# Substitutions in a nanobody against TsaE

The target was the tRNA threonylcarbamoyladenosine biosynthesis protein TsaE from Fibrobacterota: MVTITHSVEETRELGARFASEVKPGDVYALEGDLGAGKTEFVRGFSEALGADAPVKSPSFSIINIYSTSKFPVYHFDFYRLNDPSELSEIGFYEYLSSDGVCLIEWGTMFPDVLPENTRVIRFEDEGGDKRRIEYPQ

The starting binder was a nanobody (VHH): QVQLQESGGGLVQAGGSLRLSCAASGSDVSDDTLGWYRQAPGKEREFVAAIASSLVTAYADSVKGRFTISRDNAKNTVYLQMNSLKPEDTAVYYCAVTRADYILTVYWGQGTQVTVSS

The predicted pose of the binder on its target:
Amino acid sequence: MVTITHSVEETRELGARFASEVKPGDVYALEGDLGAGKTEFVRGFSEALGADAPVKSPSFSIINIYSTSKFPVYHFDFYRLNDPSELSEIGFYEYLSSDGVCLIEWGTMFPDVLPENTRVIRFEDEGGDKRRIEYPQ
Amino acid sequence: QVQLQESGGGLVQAGGSLRLSCAASGSDVSDDTLGWYRQAPGKEREFVAAIASSLVTAYADSVKGRFTISRDNAKNTVYLQMNSLKPEDTAVYYCAVTRADYILTVYWGQGTQVTVSS
Repeated sequence: MVTITHSVEETRELGARFASEVKPGDVYALEGDLGAGKTEFVRGFSEALGADAPVKSPSFSIINIYSTSKFPVYHFDFYRLNDPSELSEIGFYEYLSSDGVCLIEWGTMFPDVLPENTRVIRFEDEGGDKRRIEYPQ
Repeated sequence: QVQLQESGGGLVQAGGSLRLSCAASGSDVSDDTLGWYRQAPGKEREFVAAIASSLVTAYADSVKGRFTISRDNAKNTVYLQMNSLKPEDTAVYYCAVTRADYILTVYWGQGTQVTVSS
């Protein structure tokens, strides 16, 4: 499916719709360039579940964890990751095998660390506030 | 289907250089993430370098500053320039294409041997 969003708010609304459909244990790779809307999507997603903290890109910790009323949200950003061997030090594989939902920005940079058949959401900047978001049905 | 063929491996003295190439065929890879991995005898396959379609790069700590990944989309090819080679770099080097449609798919090459003698 493809959705065109025309504002940050519309991108967050799409994230919120995803939050109603995902299942505990789901893993999504979020692919797209800087500023393509990945973090805004995660914000809409997590806020719709009542996340206990402000959503932002986890630029230093590689991971942010949001407690919610349904399941925890594990928000990863691999953009600043130098060596994927660092992931075991932060417990990444334990989070992948848990009952939370993993949303991984830049996850396709290190595909060997992701589960087989990881689902992808693609984000493309189309200028201004317009974003093209492609996702599985 | 994507088919991958690595070339440019061989025997080299420590401190030397090699350039690996990986030509993709069967489909265009311009929108894919391209990467290099290596496997030494008795060890697990390890990440070496990756380059996104946006040209964002990542390198393993052990090769940073010595190795450079690049891509030529017109030739459907990814490269690895390996400088200041060490005996620890001895391994079979594999290229990988990561296709991120709705499901993430990784295509692997057959590998090319790199041997660095002291």

Residues were numbered sequentially along each chain, without an antibody numbering scheme. All structures were predicted, and every outcome came from comparing computed interfaces, not from measurement.

The binder's CDR3 lay along target residues Asn117 to Arg122, pairing backbone to backbone with Thr118 and Val120. CDR1 touched the target's Met109, and CDR2 met its aromatic Tyr79, Trp106 and Phe110. The framework reached target residues Asn82 to Pro84, Phe110 and Asp112. Each step was compared with the parent sequence, the best design up to that point.

## CDR3 along the target strand

Step 1 made L104Q. Binder Leu104 had packed against the target's Thr108, Pro111 and Thr118, with a backbone hydrogen bond to Thr118. Predicted affinity fell sharply. The variant could not be placed reliably, so no new contacts could be read. A polar amide probably suited this largely nonpolar patch poorly.

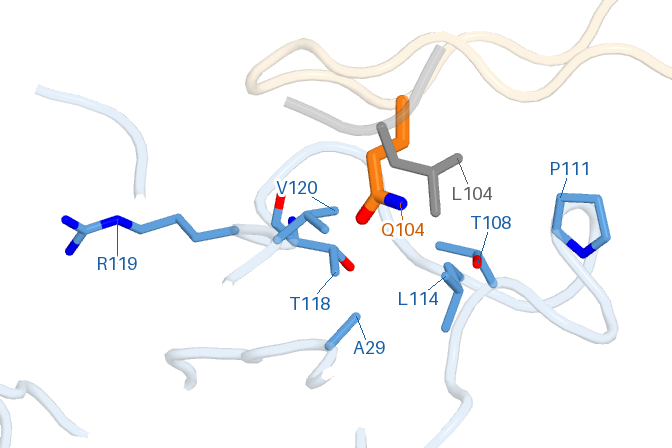
L104Q, with the old side chain in gray, the new one in orange, and target residues including Thr108, Pro111 and Thr118 in blue. Only one of the repeated predictions is pictured each time, with dashes for its possible hydrogen bonds; only those that persist from model to model count as bonds in the text.

Step 2, A100N, replaced a binder alanine that rested on target Val120 and made a backbone hydrogen bond to target Arg122. The result was a large fall in predicted affinity. Again no dependable complex emerged, and asparagine may have been too bulky so close to the strand.

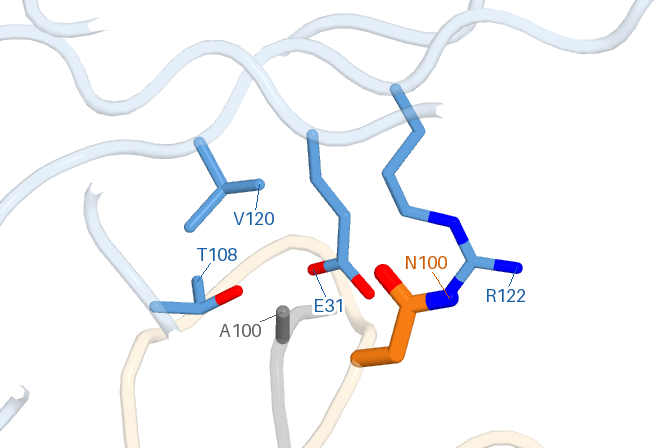
A100N laid onto the parent's pose, beside target Val120 and Arg122.

Step 3 combined T98S and I103Q. Binder Thr98 had contacted the target's Thr108 and Pro111, and binder Ile103 the target's Asn117 and Arg119. Predicted affinity dropped steeply, and the binder's position became uncertain. Both substitutions removed nonpolar surface, a plausible cause, but their effects could not be separated.

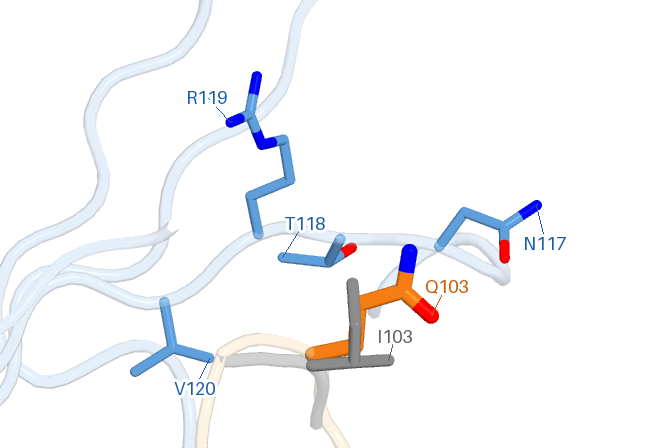
I103Q beside target Asn117, Thr118, Arg119 and Val120.

## CDR2 and the region around target Arg122

Step 4 paired D31E with A58M. Binder Asp31 had no consistent target contact, while binder Ala58 sat against target Phe110. Predicted affinity fell. The new glutamate grazed target Arg122, and the methionine reached target Tyr79, Leu81 and Phe110. These added contacts did not explain the loss, though crowding by methionine was possible.

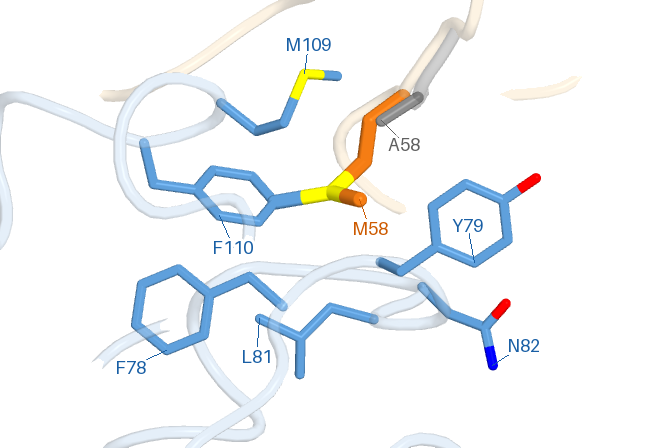
A58M among target residues including Tyr79, Leu81 and Phe110.

Step 5, Y59N, changed a binder tyrosine that only brushed the target's Asn82 and Asp83. Predicted affinity rose, and Y59N entered the parent sequence. Asparagine touched the same residues just as lightly, but binder Asp61 now packed against target Asp83. The smaller side chain may have let the neighboring framework settle closer.

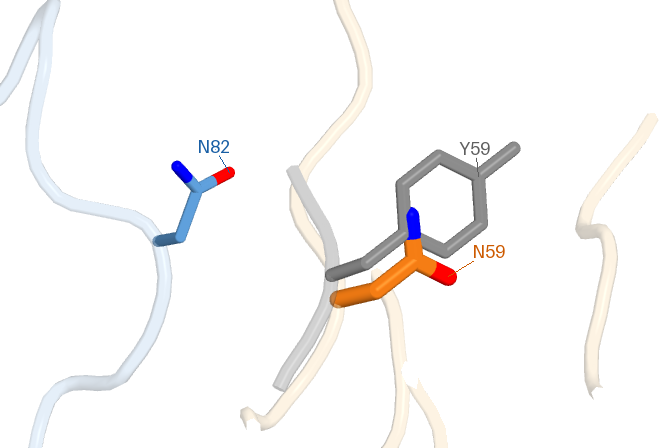
Y59N next to target Asn82.

Step 6 made D31S and A100G. In this parent, binder Asp31 grazed target Arg122, and binder Ala100 still packed on target Val120 and hydrogen-bonded to Arg122. A rise in predicted affinity followed, and both substitutions were carried forward.

Serine and glycine each lightly touched target Glu31 and Arg122, with glycine also grazing Val120. Elsewhere, binder Ser54 gained contact with target Asp33, and binder Leu104 with target Leu114 and Val120. Trimming side chains may have let the loops seat more deeply, although neither substitution could be credited alone.

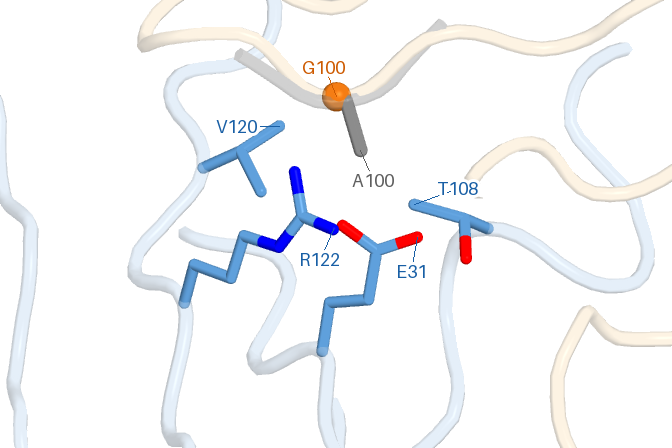
A100G near target Glu31, Thr108, Val120 and Arg122.

## CDR2 at the aromatic patch

Step 7 introduced V56H where the binder's valine had lain against target Tyr79 and Trp106. Predicted affinity rose, and the variant became the parent sequence. Histidine kept both contacts, added target Met109 and hydrogen-bonded to the backbone of Tyr79. Its flat ring and polar nitrogens probably let it pack and satisfy a backbone group at once.

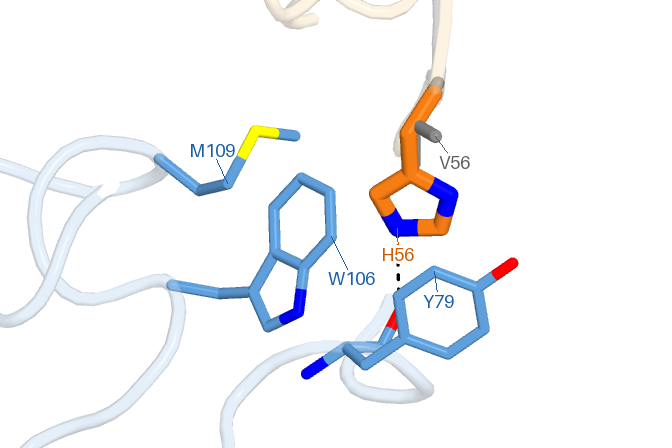
V56H with target Tyr79, Trp106 and Met109.

Step 8, T57M, altered a binder threonine in marginal contact with target Met109. Predicted affinity was essentially unchanged, and threonine was retained. Methionine made the same glancing contact, suggesting that the extra length found little to pack against.

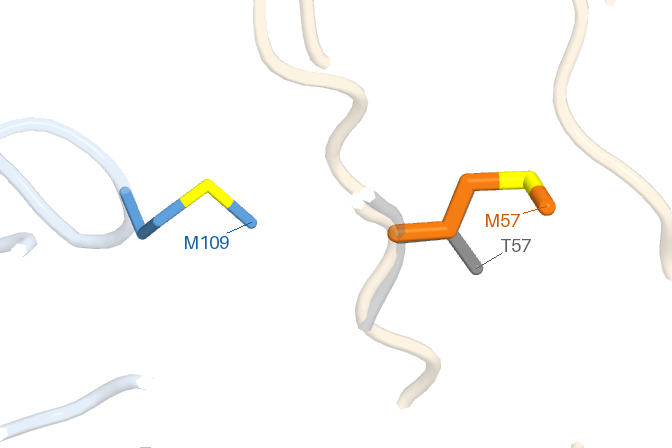
T57M beside target Met109.

Step 9 made H56I, replacing the binder histidine that touched target Tyr79, Trp106 and Met109 and bonded to the Tyr79 backbone. Predicted affinity fell a long way. Isoleucine, like the original valine, packed only against Tyr79 and Trp106. Losing the hydrogen bond and the Met109 contact probably outweighed gains elsewhere, including a salt bridge from binder Arg45 to target Asp112.

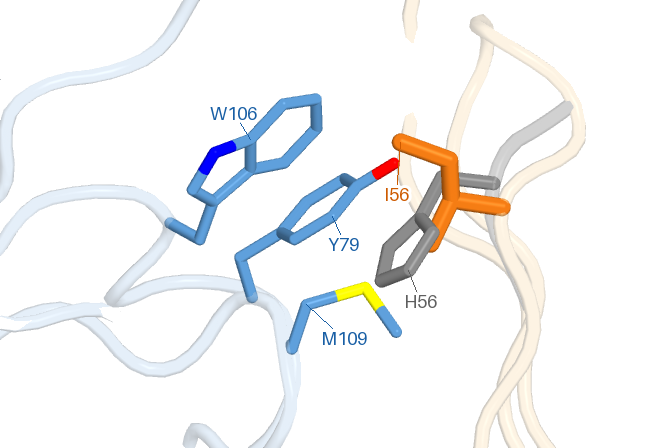
H56I with target Tyr79, Trp106 and Met109.

Step 10 tried S54L at the binder serine resting on target Asp33. This lowered predicted affinity. Leucine still contacted Asp33, but a hydrocarbon side chain there may have shielded the carboxylate from water without offering it a polar partner.

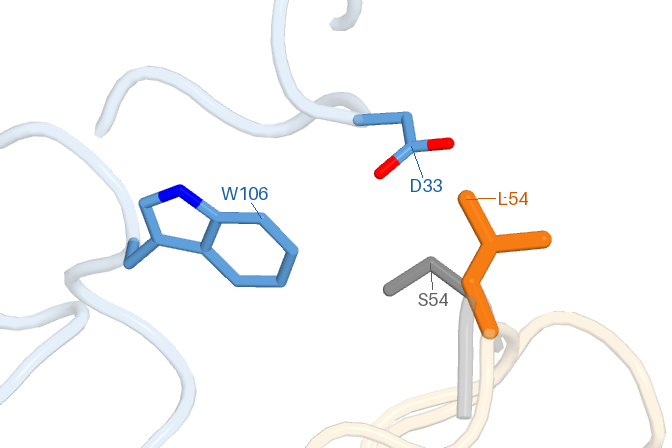
S54L near target Asp33 and Trp106.

## CDR3 and the framework end of CDR2

Step 11 was L104S. Binder Leu104 by then packed against target Thr108, Pro111, Leu114, Thr118 and Val120, and paired with the Thr118 backbone. The fall in predicted affinity was large. Serine hydrogen-bonded to the backbone of target Glu116 instead, and binder Tyr102 lost its backbone bond to Val120. The shifted pose suggested that the leucine side chain had held CDR3 in register.

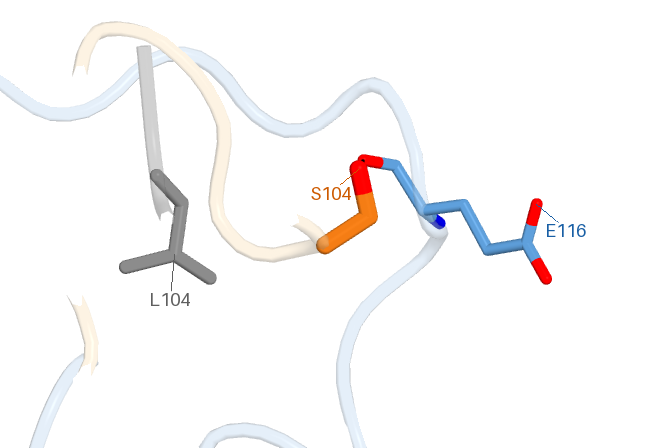
L104S beside target Glu116, with the parent binder laid onto the new pose.

Step 12, N59L, replaced the binder asparagine that skimmed target Asn82 and Asp83. Predicted affinity held about level, so asparagine stayed. Leucine just touched Asn82. Since polar and nonpolar residues of similar size fared alike, the gain in step 5 probably came from removing the bulky tyrosine.

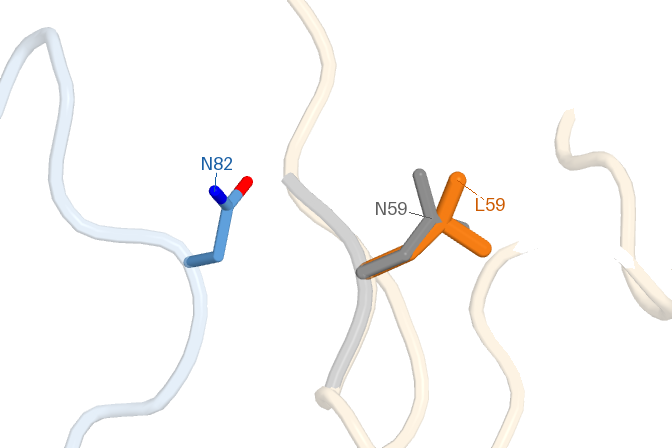
N59L next to target Asn82.

Step 13 combined Y102Q and I103Q. Binder Tyr102 had paired with the backbone of target Val120 and lain against target Glu134, Tyr135 and Pro136, while binder Ile103 touched target Asn117 and Arg119. Predicted affinity declined. Binder Gln102 only grazed target Pro136 and Gln137, and binder Gln103 barely reached target Thr118. The Val120 pairing was gone, perhaps because the flexible glutamines no longer held the loop against the strand.

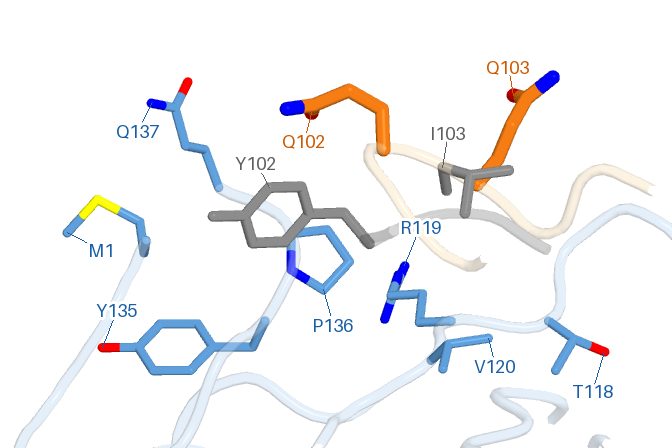
Y102Q and I103Q with target residues including Thr118, Val120, Pro136 and Gln137.

Step 14 made A58R and T98Y. Binder Ala58 had touched target Phe110, and binder Thr98 the target's Thr108 and Pro111. Predicted affinity fell steeply, and no trustworthy placement was found. Both substitutions put large side chains where small ones already met the target, so either could have caused a clash.

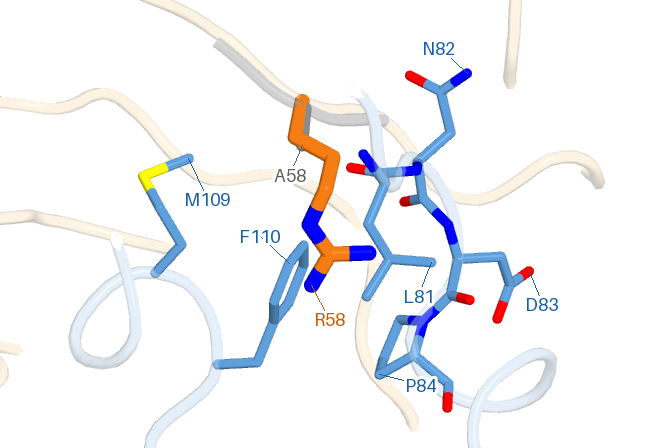
A58R laid onto the parent's pose, near target Leu81, Asn82 and Phe110.

## Contacts across CDR2 and CDR3

Step 15 joined S54N to I103W. Binder Ser54 had contacted target Asp33, and binder Ile103 the target's Asn117 and Arg119. Predicted affinity went down. Asparagine hydrogen-bonded to Asp33 and reached target Trp106, while the new tryptophan lay against target Arg119 and Pro136. However, binder His56 lost its packing on Trp106, and binder Leu104 its packing on target Val120. The new contacts may have come at the expense of better ones.

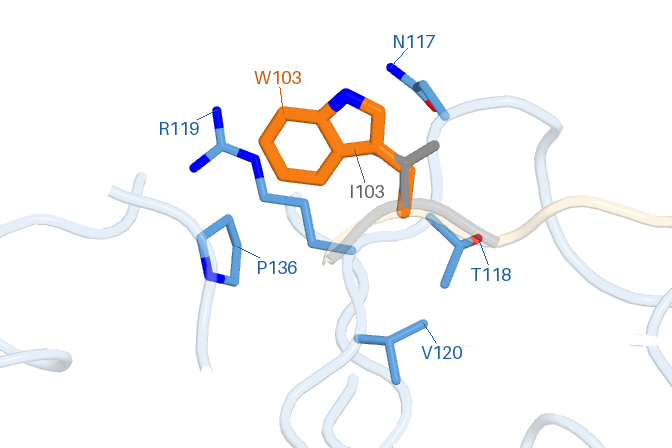
I103W beside target Asn117, Arg119 and Pro136.

Step 16 combined D101Y and L104N. Binder Asp101 had sat near the like charge of target Glu134, and binder Leu104 filled the patch around target Pro111, Leu114 and Val120. There was a sharp fall in predicted affinity.

The new tyrosine bonded to the backbones of target Met1 and Val120 and packed against target Glu134 to Pro136, largely taking the place of binder Tyr102. The asparagine paired with target Glu116, and binder Thr98 lost its packing. This slip resembled that of L104S, pointing to the loss of leucine, though D101Y was never tested alone.

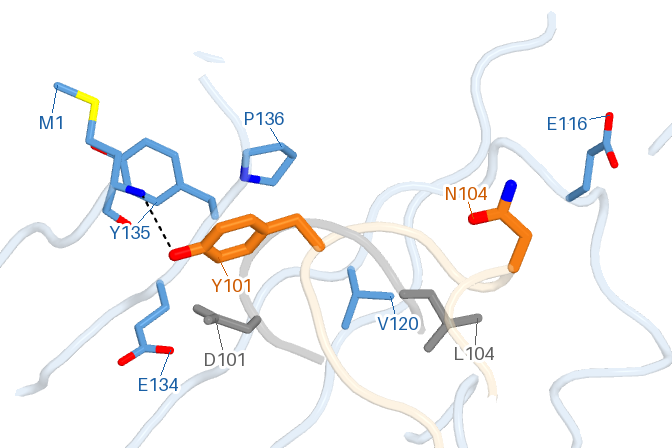
L104N and D101Y with target Met1, Glu116, Val120 and Glu134, the parent binder laid onto the new pose.

## CDR2 beside target Trp106 and Met109

Step 17, H56W, exchanged the binder histidine that bonded to the backbone of target Tyr79 and packed among Tyr79, Trp106 and Met109. Predicted affinity dropped heavily. Tryptophan kept that packing and added target Phe78, but lacked the hydrogen bond. Binder Ser54 lost contact with target Asp33, and binder Leu104 with target Leu114 and Val120, so the larger ring may also have pushed the binder out of its seat.

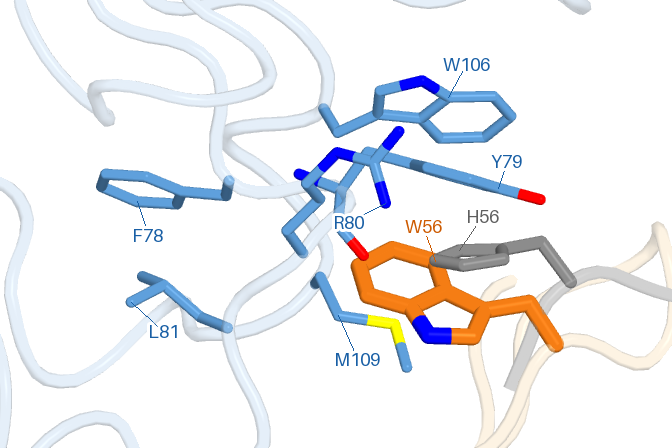
H56W among target residues including Phe78, Tyr79, Trp106 and Met109.

Step 18 made A52D at a binder alanine that lightly touched target Trp106 and Met109. Predicted affinity fell. Aspartate packed against Met109, and binder Ala58 gained contact with target Asn82. Partly burying a charge beside nonpolar side chains probably cost more than those contacts returned.

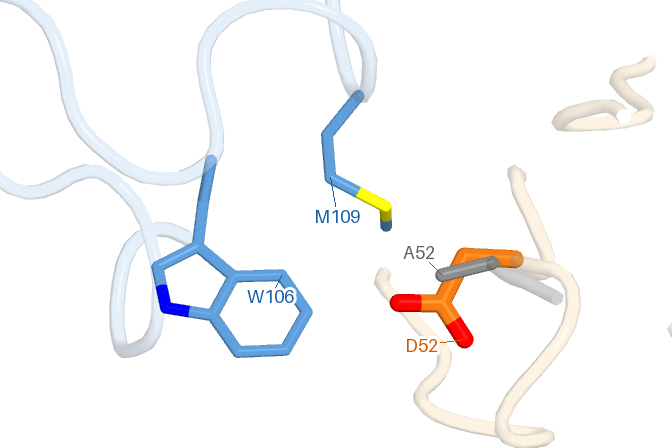
A52D beside target Trp106 and Met109.

## The whole interface

The best design came from step 7 and carried D31S, V56H, Y59N and A100G. Its interface was modelled with confidence, and its predicted affinity stood far above that of the starting binder.

Its sequence was: QVQLQESGGGLVQAGGSLRLSCAASGSDVSSDTLGWYRQAPGKEREFVAAIASSLHTANADSVKGRFTISRDNAKNTVYLQMNSLKPEDTAVYYCAVTRGDYILTVYWGQGTQVTVSS

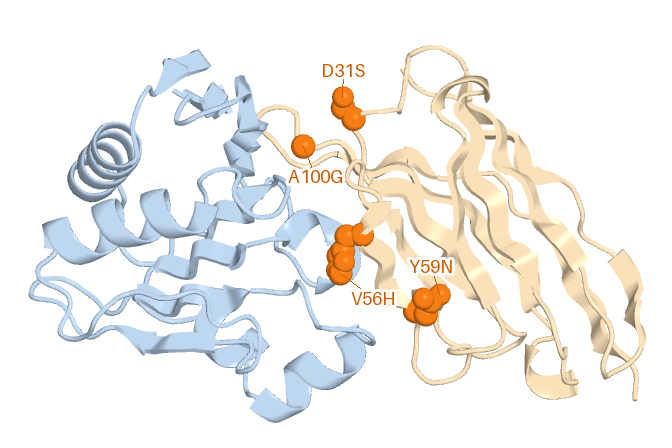
The final complex, with the target in pale blue, the binder in pale orange and the side chains that differ from the start as orange spheres.

In the binder's CDR3, the predictions favored leucine at 104, seated among target Thr108, Pro111, Leu114 and Val120, with the loop's backbone paired to target Thr118 and Val120. They also favored keeping the binder's compact Thr98, aromatic Tyr102 and aliphatic Ile103, although these were changed only in combinations. In CDR2 they favored histidine at 56, the only residue tried there that both packed into the aromatic patch and hydrogen-bonded to the backbone of target Tyr79.

Around these anchors, the predictions favored modest binder side chains: something smaller than tyrosine at 59, serine at 31 together with glycine at 100, serine at 54, and alanine at 52 and probably 58. They disfavored polar residues at 104, asparagine at 100, aliphatic or oversized residues at 56, leucine at 54 and a negative charge at 52. Extra contacts did not raise predicted affinity when they came with a loosening of binder His56 or Leu104.